The residue that stands out at this site is a phenylalanine on one of the target's helices, an aromatic ring among smaller nonpolar side chains and a natural anchor for a binder's loops. The target is annotated as 5-aminolevulinic acid synthase from Paracoccaceae, and the sequence used may be only one domain of it. The binder is a nanobody. Every structure, contact and change in binding described here was calculated by a model; nobody has measured any of it.

Target sequence: MSLRAITILSLTLLAAPALAQTATVETAKLGKSQVTLTAHSFLTPEELQTLRLVMTNKQALSVFLPGKPANFSALAVSPSEGFIRGGKPVASAAAVADLPDVDTARLNALQSCDKARAKASEPCVVVLEVGPAKKK

Starting nanobody: QVQLAETGGGLVQPGGARTLSCAASESISSFFVMGWYRQAPGKPRELVAEISDDGSTNYGDSLKGRFTISRDNAANTVNLQMNNLAPEDTALYYCNAKRVSGLGLDDYWGQGTQVTVSS

Structure prediction before any mutation:
């Protein structure tokens, strides 16, 4: 007499995502790096297209944020100014590379951007971060 | 100054085929993405096909697998093979090339070549 155990497959409920507050976070692995886009609603279609190209193309990333794969980089922009206007880079946008950790990269990018932005412009936010790809 | 020149347009019968070619004034390897867009009268410009410098491709949703993009490094061209053409494929077809310099997007467009599928 043999009992057959019927394995009940546990159905993992995919919870509906909570409504994003002001931005969607997108991540991608690109070689040995992980690239994180915070897709703020103020970003123009040209700016988003550029950031998504950077997230998926090694050559574009190396030009945009040139840094070693083991190190951390960030881009900060003022929501009022962005980083591309009229097809040209915006002077207040701050790209920093080769920092020892993500917090240092974020702080340096924000400080440089806030120093360069016009007084009337909104305070800077980070829109792109690069660091080593995470281990499993 | 980058120049893109499209060739291969013209009048074609329904069910016919065409190959569009885009020649660039500099090496196509210098661009991160090249592709084809089209614009029919009264409609917005839409993606037809694109090819990245690593050879990966992306196609517009409306093509039903009828179009193939390829690159020819020896001829320095990006080509679009269009098969089983229908009147809805009538449009001005533009070559596009993209790269990033600093924090800016370099976005180059050709003048376009007309493809007309007679009804």
């Amino acid at each position: 007499m043999s009992l057959r155990a019927i394995t009940i497959l546990s159905l993992t409920l995919l919870a509906a995502p909570a409504l994003a507050q002001t931005a969607t976070v997108e991540t991608a692995k690109l070689g040995k790096s992980q690239v994180t886009l915070t897709a703020h609603s103020f970003l123009t279609p040209e700016e988003l297209q550029t950031l998504r190209l950077v997230m998926t193309n090694k050559q574009a990333l190396s030009v945009f944020l040139p840094g070693k794969p083991a190190n951390f980089s960030a881009l900060a922009v003022s929501p009022s100014e962005g980083f591309i206007r009229g097809g040209k880079p915006v002077a207040s946008a701050a790209a920093v590379a080769d920092l020892p950790d993500v917090d240092t990269a974020r702080l340096n990018a924000l400080q440089s951007c806030d120093k360069a932005r016009a007084k009337a412009s909104e305070p800077c936010v980070v829109v792109l971060e690069v660091g080593p790809a995470k281990k499993k | 100054q980058v120049q893109l020149a499209e060739t291969g347009g013209g009048l074609v019968q329904p069910g016919g085929a065409r190959t569009l070619s885009c020649a660039a004034s500099e090496s196509i390897s210098s661009f991160f993405v090249m592709g084809w867009y089209r614009q029919a009268p009264g409609k917005p410009r839409e993606l037809v096909a694109e090819i990245s410098d690593d050879g990966s491709t992306n196609y517009g949703d409306s093509l039903k697998g009828r179009f193939t993009i390829s690159r020819d490094n020896a001829a320095n061209t990006v080509n679009l093979q269009m098969n089983n053409l229908a009147p809805e494929d009538t449009a001005l077809y533009y070559c596009n090339a993209k790269r990033v310099s600093g924090l800016g997007l370099d976005d180059y467009w050709g003048q376009g070549t007309q493809v007309t599928v007679s009804s």

Numbering simply counts along each chain, so the nanobody positions are not Kabat or IMGT numbers.

The phenylalanine is the target's F64. Around it sit L53, V54, A60 and V63 from the helices, L75 and A95 from strands, and a loop rim that includes I84, G87, K88 and P89. Q49, T50, N57 and Q59 add polar groups. In the starting nanobody, V100 and L103 of CDR3 both lay against F64, with L103 also reaching L75 and P89. K98, also in CDR3, rested on Q49. F32 in CDR1 covered N57, Q59 and A60, and D53 in CDR2 hydrogen-bonded to N57. This was the first reference.

The first design carried D53S, K98L and V100L. The changes touched three separate contacts: the D53 hydrogen bond to N57, the K98 contact with Q49, and V100 against F64. Predicted binding was reduced, so the reference stayed as it was. The model gave no trustworthy placement for the variant, so its new contacts are unknown. One plausible factor is that serine is shorter than aspartate and uncharged, which could weaken the link to N57, but the three changes can't be separated.

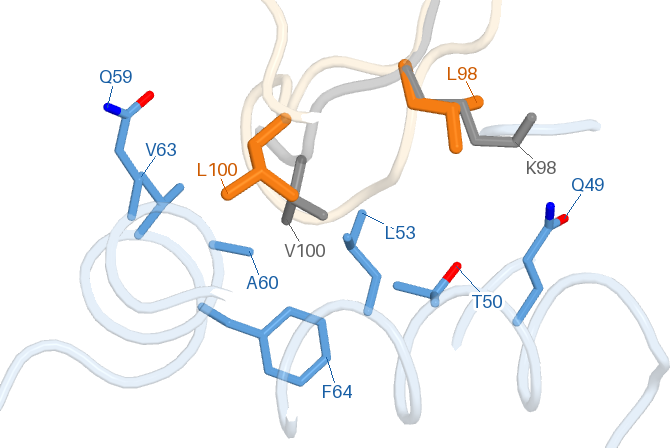
V100L and K98L laid onto the earlier design's pose, near target residues Q49, L53, A60, V63 and F64; the old side chains are gray, the new ones orange and the target's residues blue. Throughout, dashed lines are the polar contacts of just the one model drawn; the text goes by what most predictions agree on, which may be fewer bonds.

The second design paired F32W with L105F. F32 covered N57, Q59 and A60, while L105 in CDR3 made only light contact with a group of residues including E46, Q49, T50, L53, I84 and G87. This one came out behind in the prediction, and neither change was kept. Again there was no reliable pose to read. Both new side chains are bulkier than the old ones, so crowding is a reasonable guess, though only a guess.

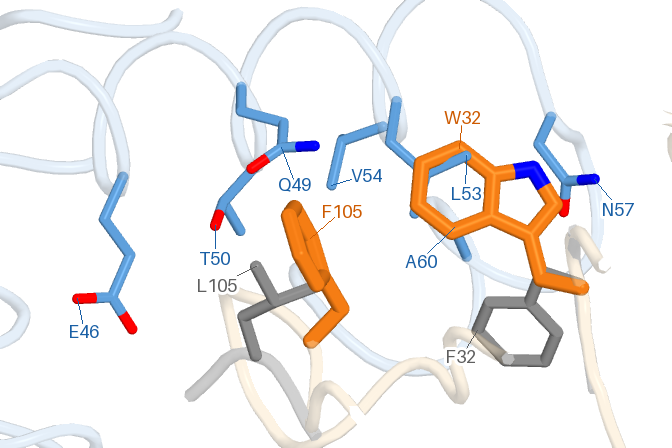
F32W and L105F laid onto the earlier design's pose, near target residues Q49, T50, L53, N57 and A60.

Next came V33I, D53K and L105N together. V33, in CDR1, brushed L53; D53 held its hydrogen bond to N57; L105 had the same light contacts as before. Predicted affinity was lower, and the reference was unchanged. The binding pose was too uncertain to show what replaced the old contacts. D53K swaps a negative charge for a positive one where an aspartate had been bonding to N57, which may have contributed.

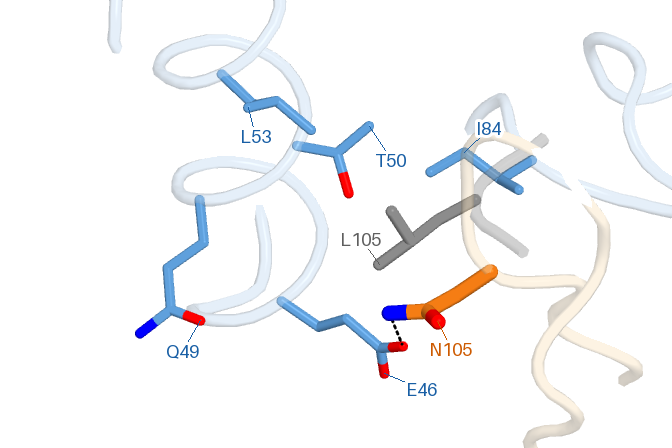
L105N near target residues E46, Q49, T50, L53 and I84.

The fourth design combined V100I and G104L, both in CDR3. V100 lay against F64, and G104, with no side chain to offer, only skimmed I84 and P89. The result was a large predicted gain, and both changes were carried forward into a new reference. I100 now sat against V54, A60 and V63 as well as F64, and L104 covered I84, G87, K88 and P89. L105 settled on L53, and the backbone of S29 hydrogen-bonded to Q59, while the D53 bond to N57 disappeared. The likely reason is the extra nonpolar surface buried by two larger aliphatic side chains, though their shares can't be divided.

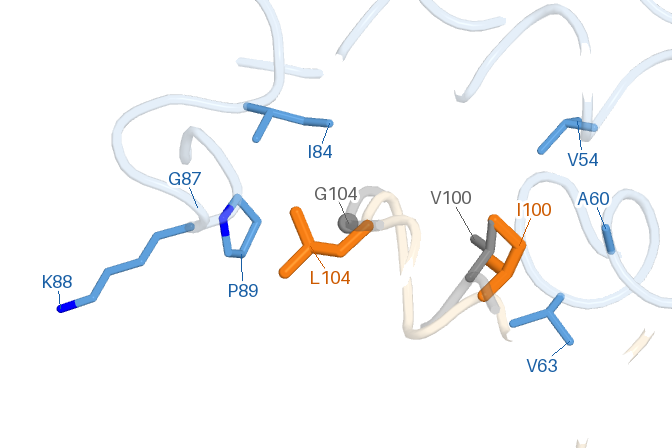
V100I and G104L near target residues V54, A60, V63, I84, G87, K88 and P89.

On that reference, the fifth design made F32N, S52A and S56T. F32 was then in contact with L53, N57, Q59 and A60; S52, in CDR2, lightly touched N57; S56, also in CDR2, had no steady contact with the target. The design outperformed the reference in silico, by a clear margin rather than a huge one, and all three changes were kept. N32 still lay against L53, N57 and A60, and its backbone hydrogen-bonded to N57. The D53 bond to N57 returned, and I100 reached L53. In exchange, the S29 bond to Q59, the K98 contact with L53 and the L103 contact with L75 were lost. A small polar residue plausibly suits the neighborhood of N57, but no variant isolates F32N from its two companions.

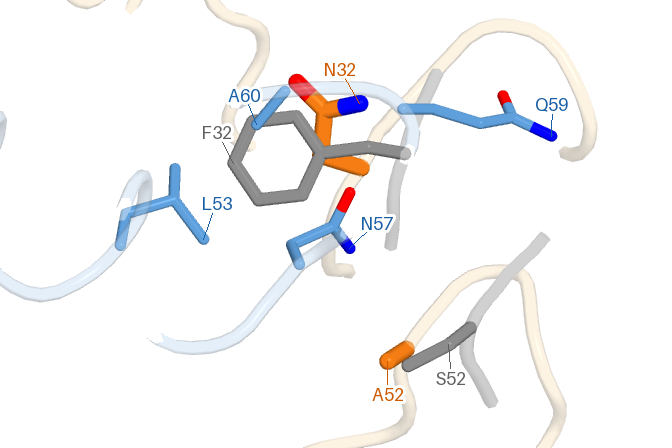
F32N and S52A near target residues L53, N57, Q59 and A60.

The sixth design had V33P, G102L and L105G. V33 grazed L53 and N57, G102 in CDR3 grazed V63 and F64, and L105 by this point was firmly against Q49 and T50. Predicted binding was reduced by a wide margin, so the reference held. No dependable pose came back. L105G removes an entire side chain from a working contact, which could account for part of the loss.

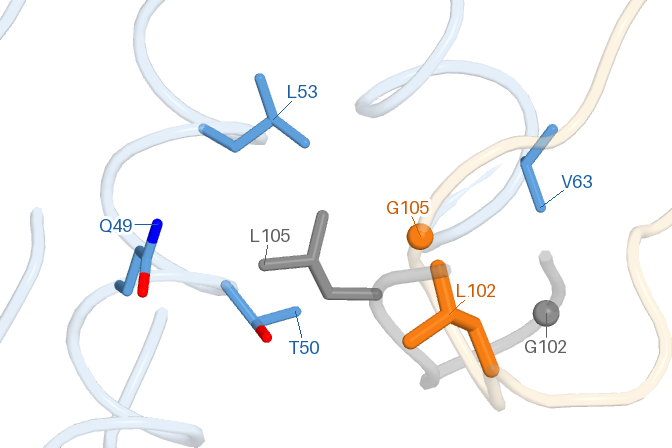
L105G and G102L near target residues Q49, T50, L53 and V63.

S101T, G102R and L105V made up the seventh design. S101, in CDR3, had a slight contact with V63, G102 skimmed V63 and F64, and L105 covered Q49 and T50. It came out far behind in the prediction, and nothing was carried forward. The model could not settle on a placement. G102R brings a long, charged side chain to a spot beside nonpolar V63 and F64, a poor match on simple polarity grounds.

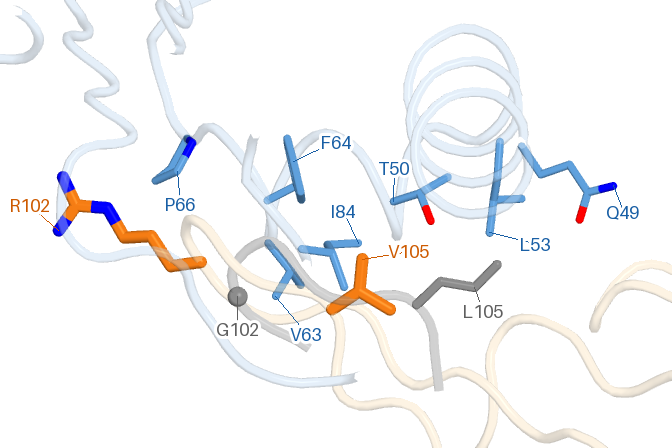
L105V and G102R near target residues Q49, T50, L53, V63, F64 and I84.

The eighth design changed D53L, I100Y and G102W. D53 was hydrogen-bonded to N57, I100 was nestled among L53, V54, A60, V63 and F64, and G102 had only its slight contact with V63 and F64. Predicted affinity was much lower, and the reference remained in place. With no credible pose, the new contacts can't be described. Tyrosine and tryptophan are both far larger than what they replaced, so a lack of room is one possible explanation.

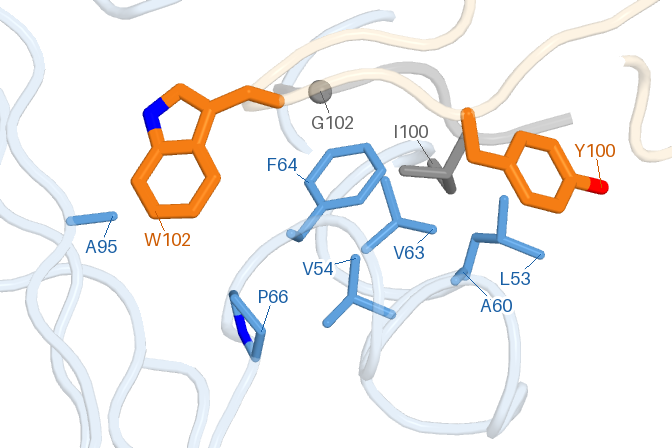
I100Y and G102W near target residues L53, V54, A60, V63, F64 and A95.

In the ninth design the changes were K98D, I100Y and L104K. K98 now made only faint contact with Q49 and L53, I100 filled the same nonpolar patch, and L104 lay along I84, G87, K88 and P89. The model predicted a large loss, and the reference did not change. The pose was again unreliable. L104K would put a positive charge near the target's K88, also positive, and repulsion there may have hurt.

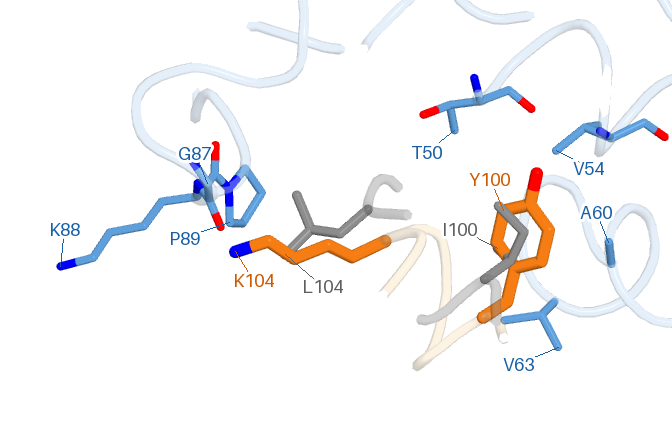
I100Y and L104K laid onto the earlier design's pose, near target residues V54, A60, V63, G87, K88 and P89.

K98G, S101R and G102K formed the tenth design. K98 had its faint contacts with Q49 and L53, while S101 and G102 sat lightly beside V63, G102 also near F64. This one underperformed the reference badly in silico and was dropped. No firm placement emerged. Two long, positively charged side chains next to a nonpolar patch are a likely handicap, though the loss of K98 can't be ruled out as a contributor.

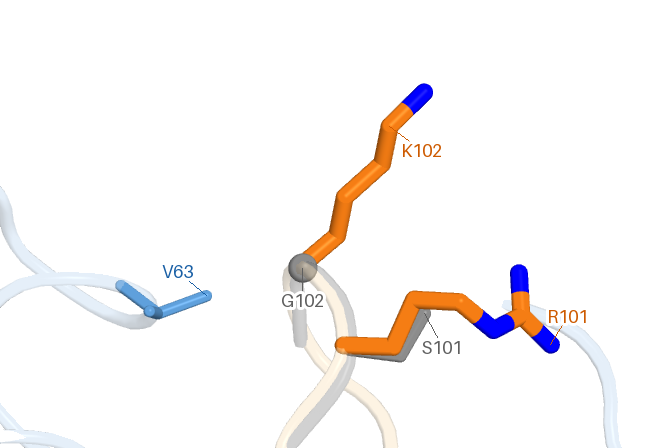
G102K and S101R near target residue V63.

The eleventh design brought in G102D, L103F and L105S. G102 had its light contacts with V63 and F64, L103 lay against F64, and L105 covered Q49 and T50. Predicted binding fell sharply, leaving the reference untouched. Here the model did give a pose. F103 kept F64 and added P89 and A95, D102 lightly met V63 and P89, and S105 held T50 but lost Q49. Serine's small, polar side chain offers less nonpolar surface than leucine, which may matter, yet the contacts alone don't explain so large a drop.

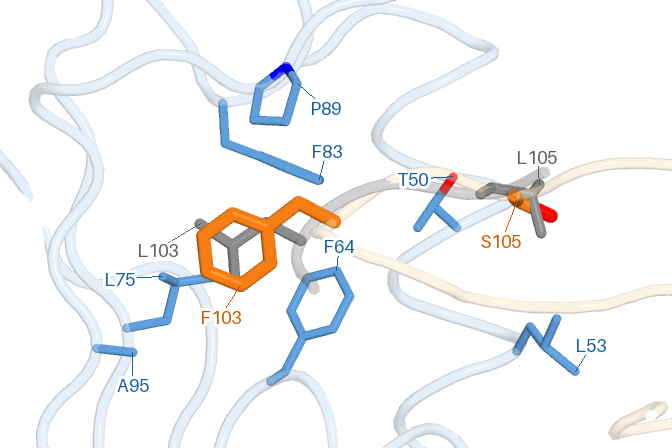
L103F and L105S near target residues T50, L53, F64, L75, F83, P89 and A95.

The twelfth design made I100M and L105V, trading one nonpolar side chain for another at both positions. I100 was in the L53, V54, A60, V63 and F64 patch, and L105 was on Q49 and T50. A large predicted loss followed, and neither change was kept. M100 gave up V63, and V105 exchanged T50 for L53. L103 gained contacts with I84 and P89 plus a backbone hydrogen bond to T50, but L104 let go of K88 and P89, and N32 let go of A60. Side-chain shape seems to count here as well as polarity, although these mixed contacts don't account for the size of the loss.

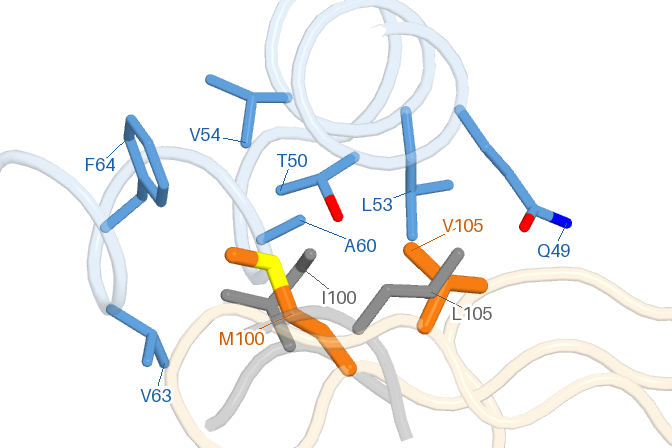
I100M and L105V near target residues Q49, T50, L53, V54, A60, V63 and F64.

S101E and G102D were the thirteenth design's changes. S101 slightly touched V63, and G102 did the same with V63 and F64. Predicted binding was reduced, plainly but less drastically than in several earlier designs, and the reference stayed. E101 had no steady contact with the target, while D102 kept the light contacts G102 had made. Two negative charges beside a nonpolar patch gain little and may cost something in lost water contacts.

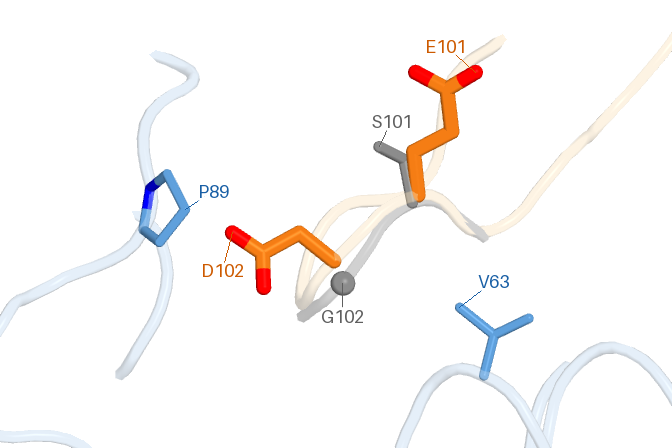
G102D and S101E near target residues V63 and P89.

The fourteenth design turned two neighboring leucines polar, with L104Q and L105T. L104 lay along I84, G87, K88 and P89, and L105 against Q49 and T50. It came out far behind in the prediction, so both leucines stayed. The new side chains did find partners: Q104 hydrogen-bonded to the backbone of G87 while still resting on I84 and P89, and T105 hydrogen-bonded to T50. The probable lesson is that these bonds did not repay the nonpolar packing given up.

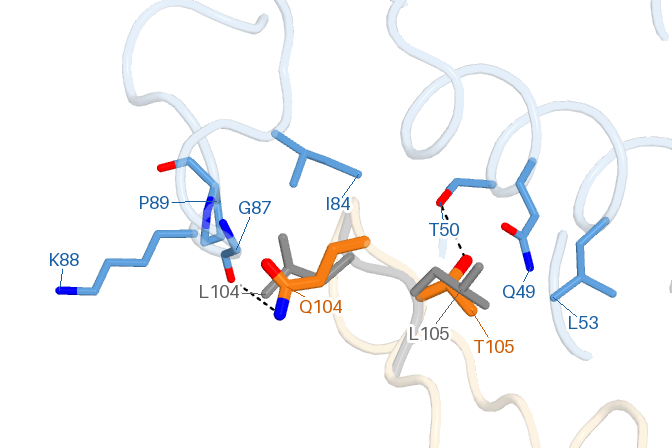
L104Q and L105T near target residues Q49, T50, L53, I84, G87, K88 and P89.

The fifteenth design carried D53S, K98L and L103V. D53 was bonded to N57, K98 faintly touched Q49 and L53, and L103 lay against F64. Predicted affinity was far lower, and the reference was kept. There was no usable pose. Valine is shorter than leucine and may cover F64 less well, but D53S and K98L came along too, so the loss can't be pinned on any one change.

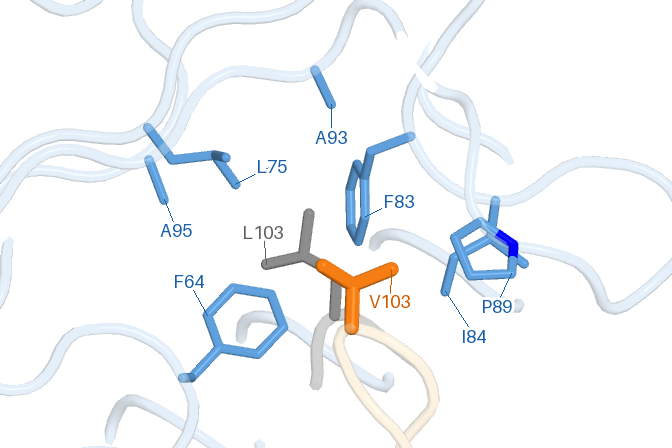
L103V near target residues F64, L75, F83, I84, P89 and A95.

The best design overall is therefore the fifth, which carries F32N, S52A, S56T, V100I and G104L and is predicted to bind far better than the starting nanobody.

Best design: QVQLAETGGGLVQPGGARTLSCAASESISSFNVMGWYRQAPGKPRELVAEIADDGTTNYGDSLKGRFTISRDNAANTVNLQMNNLAPEDTALYYCNAKRISGLLLDDYWGQGTQVTVSS

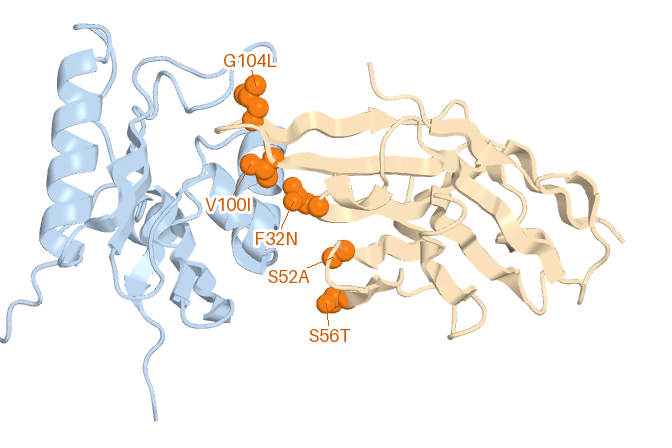
The whole complex of the best design, with the target in pale blue, the binder in pale orange and the side chains that differ from the start as orange spheres.

What this target wants, going by the predictions, is a CDR3 that is nonpolar and closely fitted. The binder's position 100 favors isoleucine, which fills the patch formed by L53, V54, A60, V63 and F64; valine was there at the start, and leucine, methionine and tyrosine all appeared in designs that fell behind. Leucine is favored at 103 against F64, at 104 along I84, G87, K88 and P89, and at 105 over Q49 and T50. Every replacement tried for those leucines was in a losing design, including polar ones that made new hydrogen bonds.

Around N57, the predictions favor a small polar asparagine at 32 and an aspartate at 53 that can hydrogen-bond. K98 is also best left alone, though its contacts are light and its role is less clear. At 101 and 102, the small serine and glycine look preferable: larger or charged residues there, beside V63 and F64, never came out ahead. The things to avoid are charge against the nonpolar patch, bulky aromatics at 100 or 102, and trimming or polarizing the leucines. Since all these changes were tested in groups, each position's preference is a well-supported hunch, not an isolated effect.